Design review of a nanobody against an OST-HTH/LOTUS domain-containing protein

The starting design is a nanobody (VHH) modelled against an OST-HTH/LOTUS domain-containing protein from Sphingomonadaceae, of which the sequence here may be a single domain. Nothing below is measured: all structures and binding effects are computational predictions.

Target: MKKPPTAAVPLIRTALAQLDDLDSWHSLGAVGSRLNVLLSDFDPRTYGCSKLLSLIEKSGAFNVRRDDLRVYIRPKKD

Starting design: QVQLVESGGGSVQAGGSLRLSCVASGDTDSIEAMGWFRQAPGKEREGVAALYIGSGSTYYADSVKGRFTVSLDNAKNTVYLQMNSLKPEDTALYYCAAVLKSDNSELYIDNVDYWGQGTQVTVSA

This is the structural model for those sequences.
């Protein structure tokens, strides 16, 4: 049974907090690596996505920036 | 499975030109985008240029716009990088990259499915 993309938000926010600063722009690669540390079987397919960026965008909870073929994310403001 | 083989690197003086080639083999029908990244000693790997095979859309890093052109020869599964007006700061190991079709097929560094082994470009003053 697949979870909705929004169900991943707490885990992704925890990963961002364990990188230097929750509210800073973090590379998607750093976030992905931290997610695997937090949950060794983390997989976007649990949430109906094949890629982490798809999950992040569908969750609606993060801003995405693209620069020189690199992707960064940070939480949207409450 | 996809294999990428770069060629065309070398040494040139500033103002010179080089053309890099990247030949894709294997399951090439699954490729959505191909492109070029580079890494200078002591620096992080950075994006240079990308080409989306279906749409023909291209992207260039600001530092290379107007000097570099990425192009595709579909018949040979080959992507080229024409590098003109080379500068010493273009010195780097240049990597070919490929991204497969999926729910996110954007070519960015953390989404690359296959990398080549790289070809060296050295630009002397």
């Amino acid at each position: 049974m697949k979870k909705p993309p929004t169900a991943a938000v707490p885990l992704i926010r925890t990963a961002l907090a364990q990188l230097d600063d929750l509210d800073s722009w973090h590379s998607l690669g750093a976030v992905g690596s931290r997610l695997n540390v937090l949950l060794s079987d983390f997989d976007p397919r649990t949430y109906g996505c094949s890629k982490l960026l798809s999950l992040i965008e569908k969750s609606g909870a993060f801003n995405v920036r693209r620069d020189d073929l690199r992707v960064y994310i940070r939480p949207k403001k409450d | 499975q996809v294999q990428l083989v770069e060629s065309g690197g070398g040494s040139v003086q500033a103002g010179g030109s080089l053309r890099l080639s990247c030949v894709a083999s294997g399951d090439t029908d699954s490729i959505e985008a191909m492109g070029w990244f580079r890494q200078a000693p002591g620096k992080e790997r950075e994006g240079v240029a990308a080409l989306y095979i279906g749409s023909g859309s291209t992207y260039y890093a600001d530092s290379v716009k107007g000097r570099f052109t990425v192009s595709l020869d579909n018949a040979k599964n080959t992507v080229y990088l024409q590098m003109n007006s080379l500068k010493p700061e273009d010195t780097a190991l240049y990597y070919c990259a490929a991204v497969l079709k999926s729910d996110n097929s954007e070519l960015y560094i953390d989404n690359v499915d296959y990398w080549g082994q790289g070809t060296q470009v050295t630009v002397s003053a």

Residues are numbered sequentially along each chain, without an antibody numbering scheme. CDR3 makes most of the contacts. Its Asp103 meets the target's Ser50, Lys51 and Ser54, while its Tyr108 and Asp110 lie around the target's Leu28 and Gly29. From CDR2, Ala50 and Tyr59 reach the target's Asp68–Leu69 loop. In the framework, Phe37 touches target Leu69, and Glu44 and Arg45 engage target Arg70.

All mutations are in the binder. Each mutant is built on and compared with the working design, meaning the best so far.

1. p.Ile109Thr changes a CDR3 residue that rests against target Arg70 and forms a backbone-to-backbone hydrogen bond with target Leu69. The mutant is predicted to be a weaker binder than the working design. Threonine keeps the hydrogen bond but loses the Arg70 contact, probably because it offers less nonpolar surface.

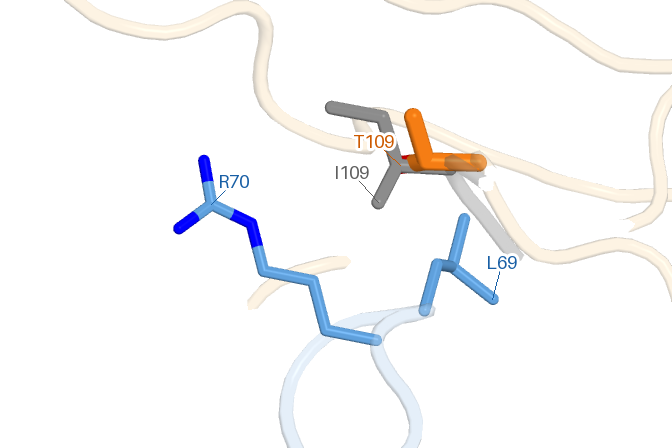
Close-up of p.Ile109Thr with target Leu69 and Arg70, showing the old side chain in gray, the new one in orange and target residues in blue. Throughout, dashed lines are the polar contacts of just the one model drawn; the text follows the consensus of the predictions, so the two can differ.

2. p.Asp103Lys + p.Asp110Thr replaces two CDR3 aspartates. Asp103 hydrogen-bonds with target Ser50, Lys51 and Ser54, and Asp110 with the backbone of target Gly29. Predicted binding is far worse than that of the working design. The mutant cannot be placed reliably on the target. Either lost carboxylate could be responsible, and this pair does not separate them.

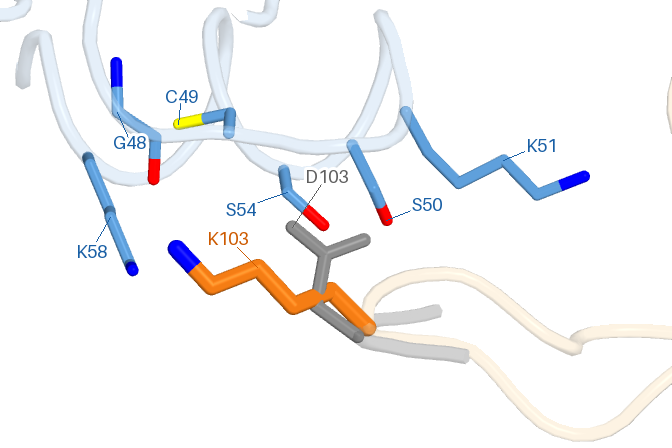
p.Asp103Lys overlaid on the earlier design's pose, with target Ser50, Lys51, Ser54 and Lys58.

3. p.Asp103Arg alters only the aspartate bonded to target Ser50, Lys51 and Ser54. In the model, it strongly disfavors binding, and no dependable pose emerges. A short carboxylate can accept hydrogen bonds from serine hydroxyls and backbone amides. Arginine is a long donor, and it probably also brings unwelcome positive charge toward Lys51.

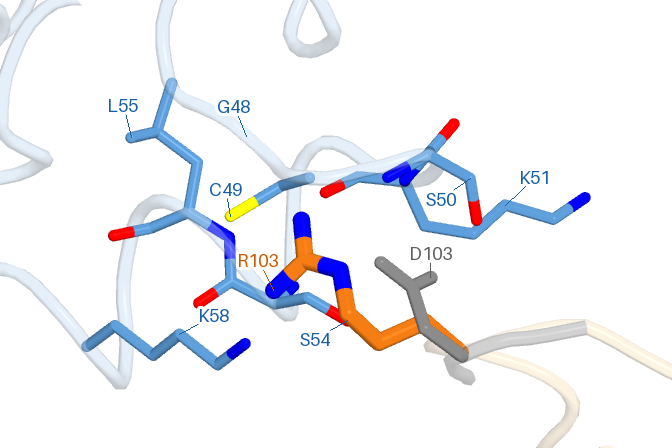
p.Asp103Arg overlaid on the earlier design's pose, with target Ser50, Lys51, Ser54 and Lys58.

4. p.Asp110Leu swaps the residue that touches target Gly29 and bonds to its backbone. This sharply weakens predicted affinity and leaves the binding mode uncertain. Leucine is close to aspartate in shape but cannot hydrogen-bond through its side chain, which suggests that filling the space is not enough.

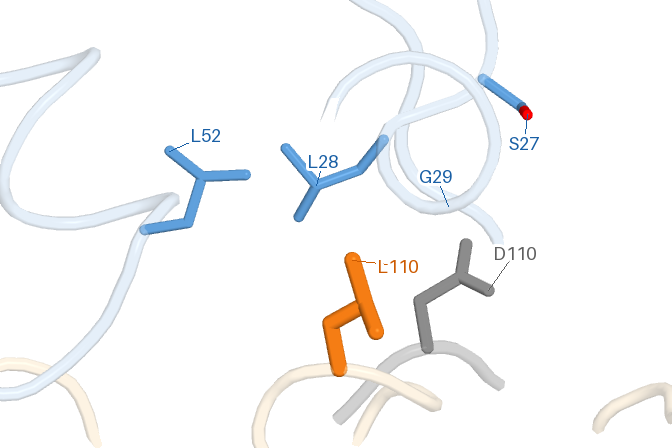
p.Asp110Leu with target Ser27, Leu28 and Gly29.

5. p.Asp103Glu + p.Leu107His lengthens the acid at target Ser50, Lys51 and Ser54 and replaces a CDR3 leucine that only grazes target Leu69. Computed affinity turns out much lower, with no trustworthy placement. Glutamate keeps the charge, so the hydrogen bonds may depend on aspartate's exact reach, although the histidine could also be the cause.

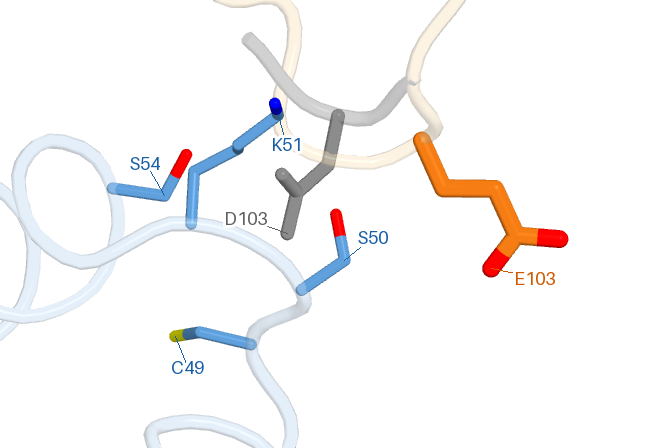
p.Asp103Glu overlaid on the earlier design's pose, with target Cys49, Ser50, Lys51 and Ser54.

6. p.Ile109Trp enlarges the residue that pairs with the backbone of target Leu69 and leans on target Arg70. Predicted affinity goes down, and the model does not settle on a pose. With threonine also scoring below isoleucine, the position seems to suit a nonpolar side chain of moderate size.

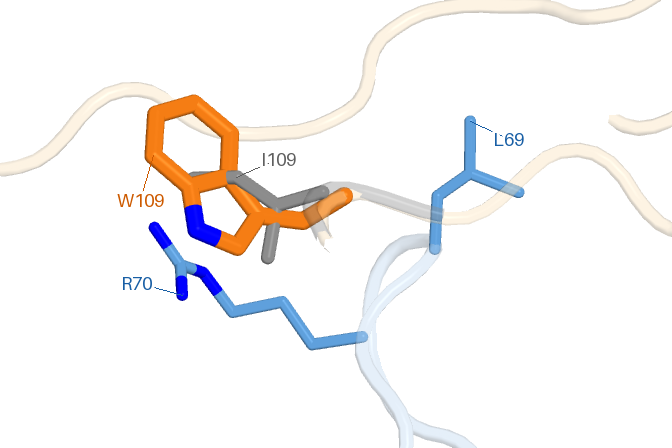
p.Ile109Trp with target Leu69 and Arg70.

7. p.Asp110Val puts a small branched side chain in place of the acid bonded to target Gly29. The mutant is predicted to be a far weaker binder, and its position on the target is unresolved. As with leucine, the likely problem is a backbone polar group left without a partner.

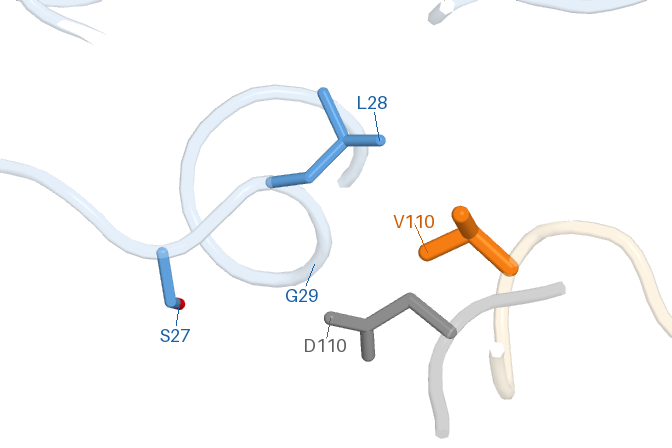
p.Asp110Val with target Ser27, Leu28 and Gly29.

8. p.Tyr108Arg replaces the CDR3 ring that nestles among target Leu28, Leu53, Leu69 and Val71. Modelled binding is far worse than that of the working design, and no convincing complex forms. This patch is hydrophobic, so trading an aromatic face for a flexible, charged side chain plausibly loses packing and makes burial costly.

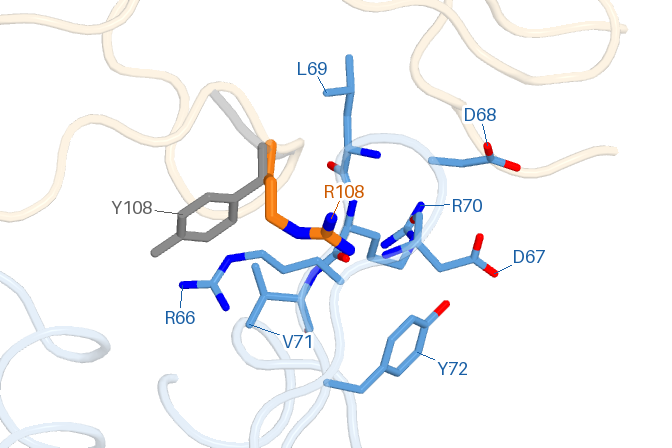
p.Tyr108Arg overlaid on the earlier design's pose, with the target segment from Arg66 to Tyr72.

9. p.Tyr59Asn shrinks a CDR2 residue that touches target Asp68 and Leu69 and hydrogen-bonds to both the side chain and backbone of Asp68. The mutation is predicted to favor binding and enters the working design. Asn59 keeps only the Leu69 contact, but binder Ala61 now touches Asp68 and the backbone of binder Asp62 bonds to it. Removing the ring may let this target loop settle closer to the framework.

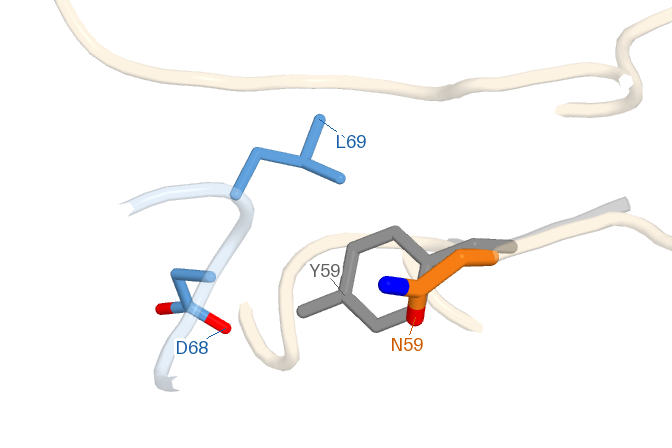
p.Tyr59Asn with target Asp68 and Leu69.

10. p.Ser102Asp + p.Asp110Ala changes a CDR3 serine that skims target Ser50 and Lys51, along with the aspartate at target Gly29. Together they greatly weaken predicted affinity, and the pose is unreliable. Given the other substitutions at 110, losing that aspartate could explain the drop, but the effect of Asp102 alone is unknown.

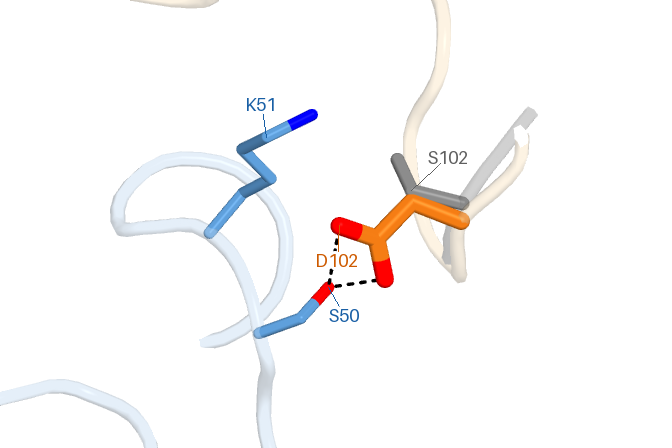
p.Ser102Asp with target Ser50 and Lys51.

11. p.Asn104Tyr enlarges a CDR3 residue lying against target Lys51 and Leu53. Computed affinity turns out much lower. Tyr104 leaves Lys51, touches target Leu53, Ser54 and Glu57, and hydrogen-bonds to target Glu57 and Arg66. Binder Asp103 gains a salt bridge to target Lys58, and binder Asn111 a backbone bond to Lys51. However, Asp103 loses its bond to the Lys51 backbone and its own backbone bond to Ser54. The ring may be shifting the loop at a cost the new contacts cannot repay.

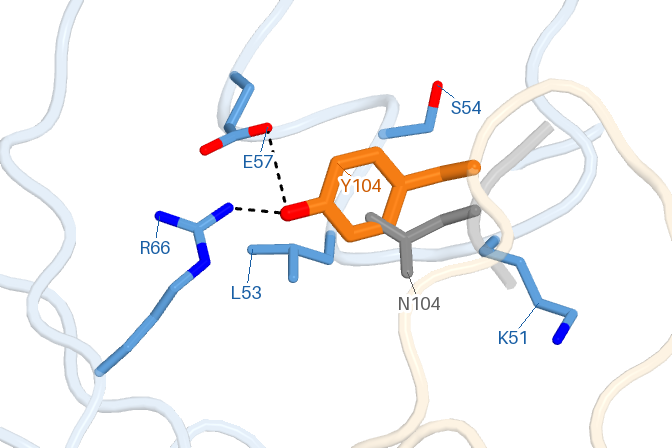
p.Asn104Tyr with target Lys51, Leu53, Ser54, Glu57 and Arg66.

12. p.Asp29Phe + p.Ile53Pro changes one residue in CDR1 and one in CDR2, neither in sustained contact with the target. Predicted affinity goes up, and both mutations join the working design. The new residues also stay clear of the target, and binder Asn104 loses its contact with target Leu53. The contacts do not explain the gain, and neither mutation can be credited alone.

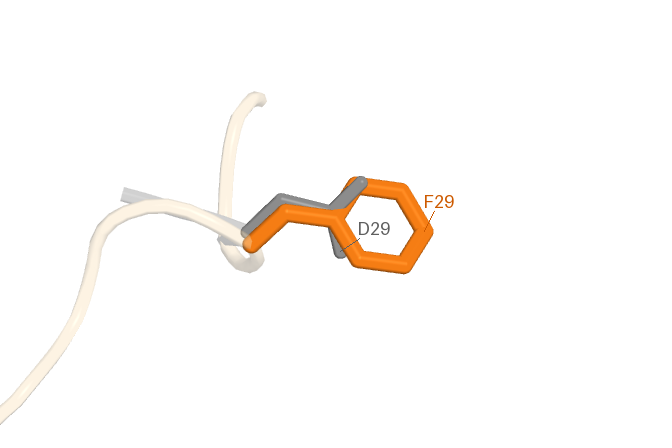
p.Asp29Phe, with no target residue near enough to be drawn.

13. p.Asp113Asn neutralizes the CDR3 residue that forms a salt bridge with target Lys51. The mutant is predicted to be a weaker binder than the working design. Asn113 only brushes the lysine, and binder Asn111 no longer packs against it. Since the side chain hardly changes size, the missing charge is the likely cause.

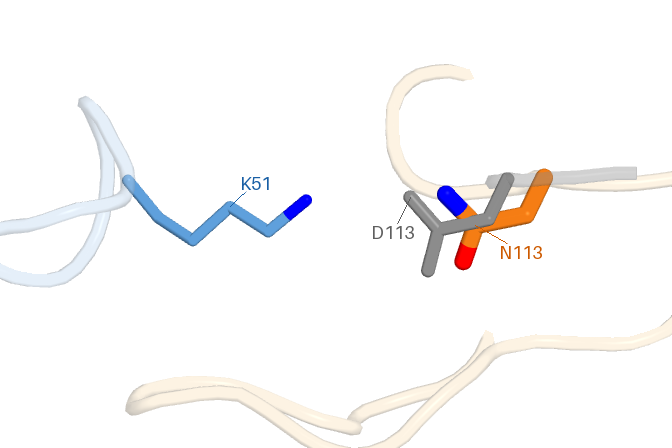
p.Asp113Asn with target Lys51.

14. p.Asp110Asn turns the acid bonded to target Gly29 into its amide. Modelled binding is far worse than that of the working design. Asn110 still touches Gly29 but loses the hydrogen bond. Binder Phe37 and Ala50 come away from target Leu69, and binder Ile109 from target Arg70, though Asn104 regains target Leu53. The carboxylate itself seems to matter, perhaps by holding the whole binder in register.

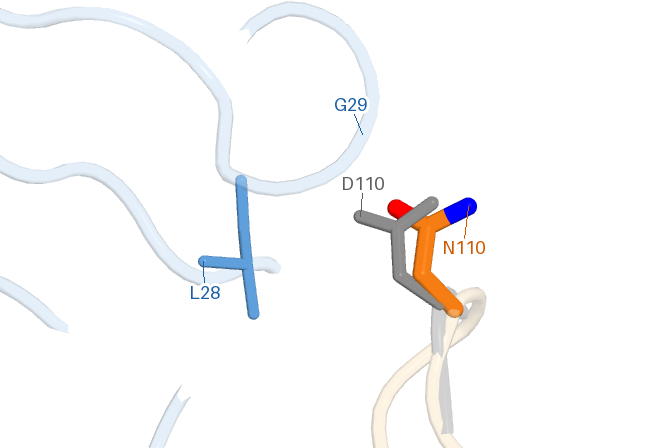
p.Asp110Asn with target Leu28 and Gly29.

15. p.Asn111Tyr replaces a CDR3 residue that touches and hydrogen-bonds to target Lys51. In the model, it strongly disfavors binding, and no clear binding mode remains. The ring may be too bulky to fit beside the lysine while preserving that bond.

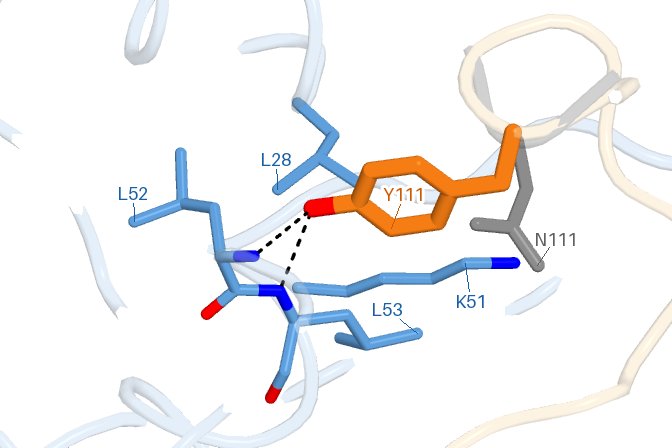
p.Asn111Tyr with target Leu28, Lys51, Leu52 and Leu53.

16. p.Asn104Asp adds a charge to a residue that, in the working design, touches just target Lys51. This improves predicted affinity and is carried forward. Asp104 contacts both Lys51 and target Leu53, and binder Tyr108 now reaches target Arg70, while binder Asn111 loses its packing against Lys51. No new salt bridge appears, but a negative charge near the lysine probably helps, and it comes without tyrosine's bulk.

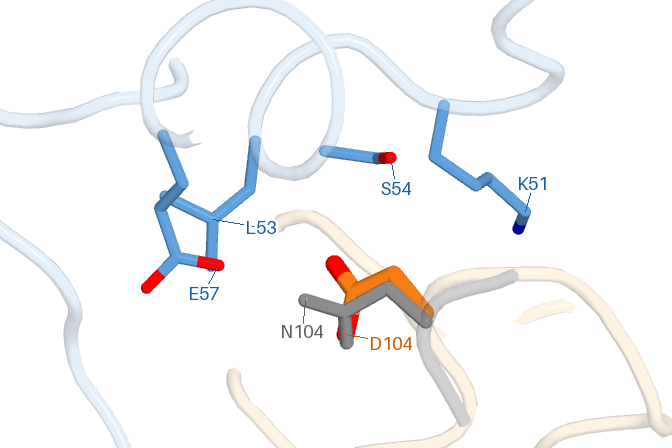
p.Asn104Asp with target Lys51, Leu53, Ser54 and Glu57.

17. p.Glu106Arg + p.Leu107Trp changes the CDR3 glutamate that forms a salt bridge with target Arg66 and the leucine that lightly touches target Leu69. Computed affinity turns out much lower, with no credible pose. Setting arginine against arginine is a likely cause, although crowding by the tryptophan cannot be excluded.

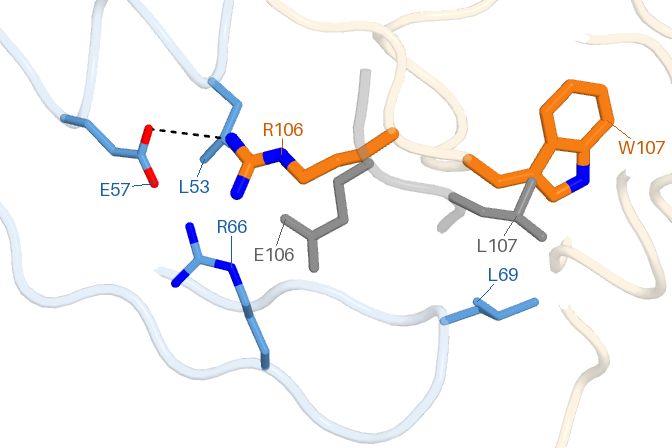
p.Glu106Arg + p.Leu107Trp with target Leu53, Glu57, Arg66 and Leu69.

18. p.Asp110Tyr puts an aromatic ring where the aspartate bonds to target Gly29. Predicted affinity goes down steeply. Tyr110 touches target Leu28 and Gly29 but makes no hydrogen bond. Binder Phe37 loses target Leu69, and target Arg70 loses both its salt bridge with binder Glu44 and its contact with binder Tyr108. As with asparagine, losing the carboxylate appears to loosen distant parts of the interface.

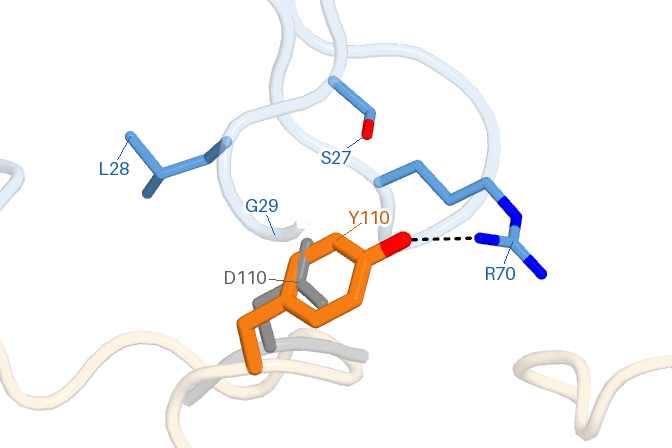
p.Asp110Tyr with target Ser27, Leu28, Gly29 and Arg70.

The best design overall is mutant 16, which carries p.Asp29Phe + p.Ile53Pro + p.Tyr59Asn + p.Asn104Asp. It is predicted to bind far better than the start, and its interface is modelled with confidence.

Final design: QVQLVESGGGSVQAGGSLRLSCVASGDTFSIEAMGWFRQAPGKEREGVAALYPGSGSTNYADSVKGRFTVSLDNAKNTVYLQMNSLKPEDTALYYCAAVLKSDDSELYIDNVDYWGQGTQVTVSA

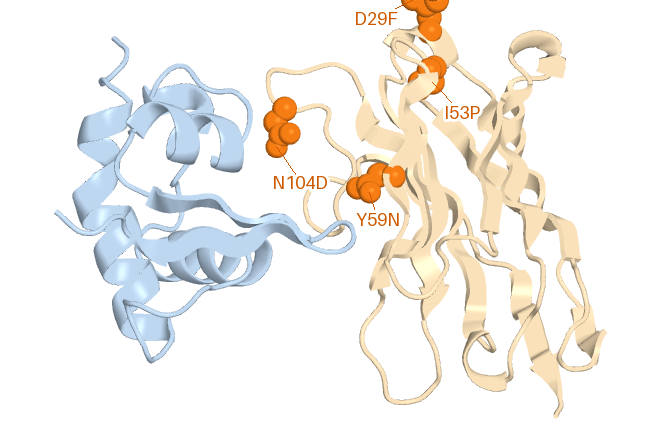
The whole final complex, with the target in pale blue, the binder in pale orange and the side chains that differ from the start as orange spheres.

For this target, the predictions favor a CDR3 that surrounds a hydrophobic contact with well-placed acids. Binder Tyr108 covers target Leu28, Leu53, Leu69 and Val71, and Ile109 supplies a medium-sized nonpolar side chain beside target Arg70. Aspartate is favored at binder 110, facing the backbone of target Gly29, where even asparagine falls far short. It is also favored at 103, facing target Ser50, Lys51 and Ser54. Around target Lys51, the preference is for compact polar or acidic binder residues: Asp104, Asn111 and Asp113. Binder Glu106 pairs with target Arg66, though it is never changed alone.

Outside CDR3, asparagine is preferred to tyrosine at binder 59, and Phe29 with Pro53 helps as a pair, for reasons the contacts leave open. The framework contacts with target Leu69 and Arg70 persist in the final design but are not tested directly, nor is binder Asp62, which sits near the like charges of target Asp67 and Asp68. The predictions argue against positive charge at binder 103 or 108, against large rings at 104, 109, 110 or 111, and against giving up the carboxylate at 110 or 113.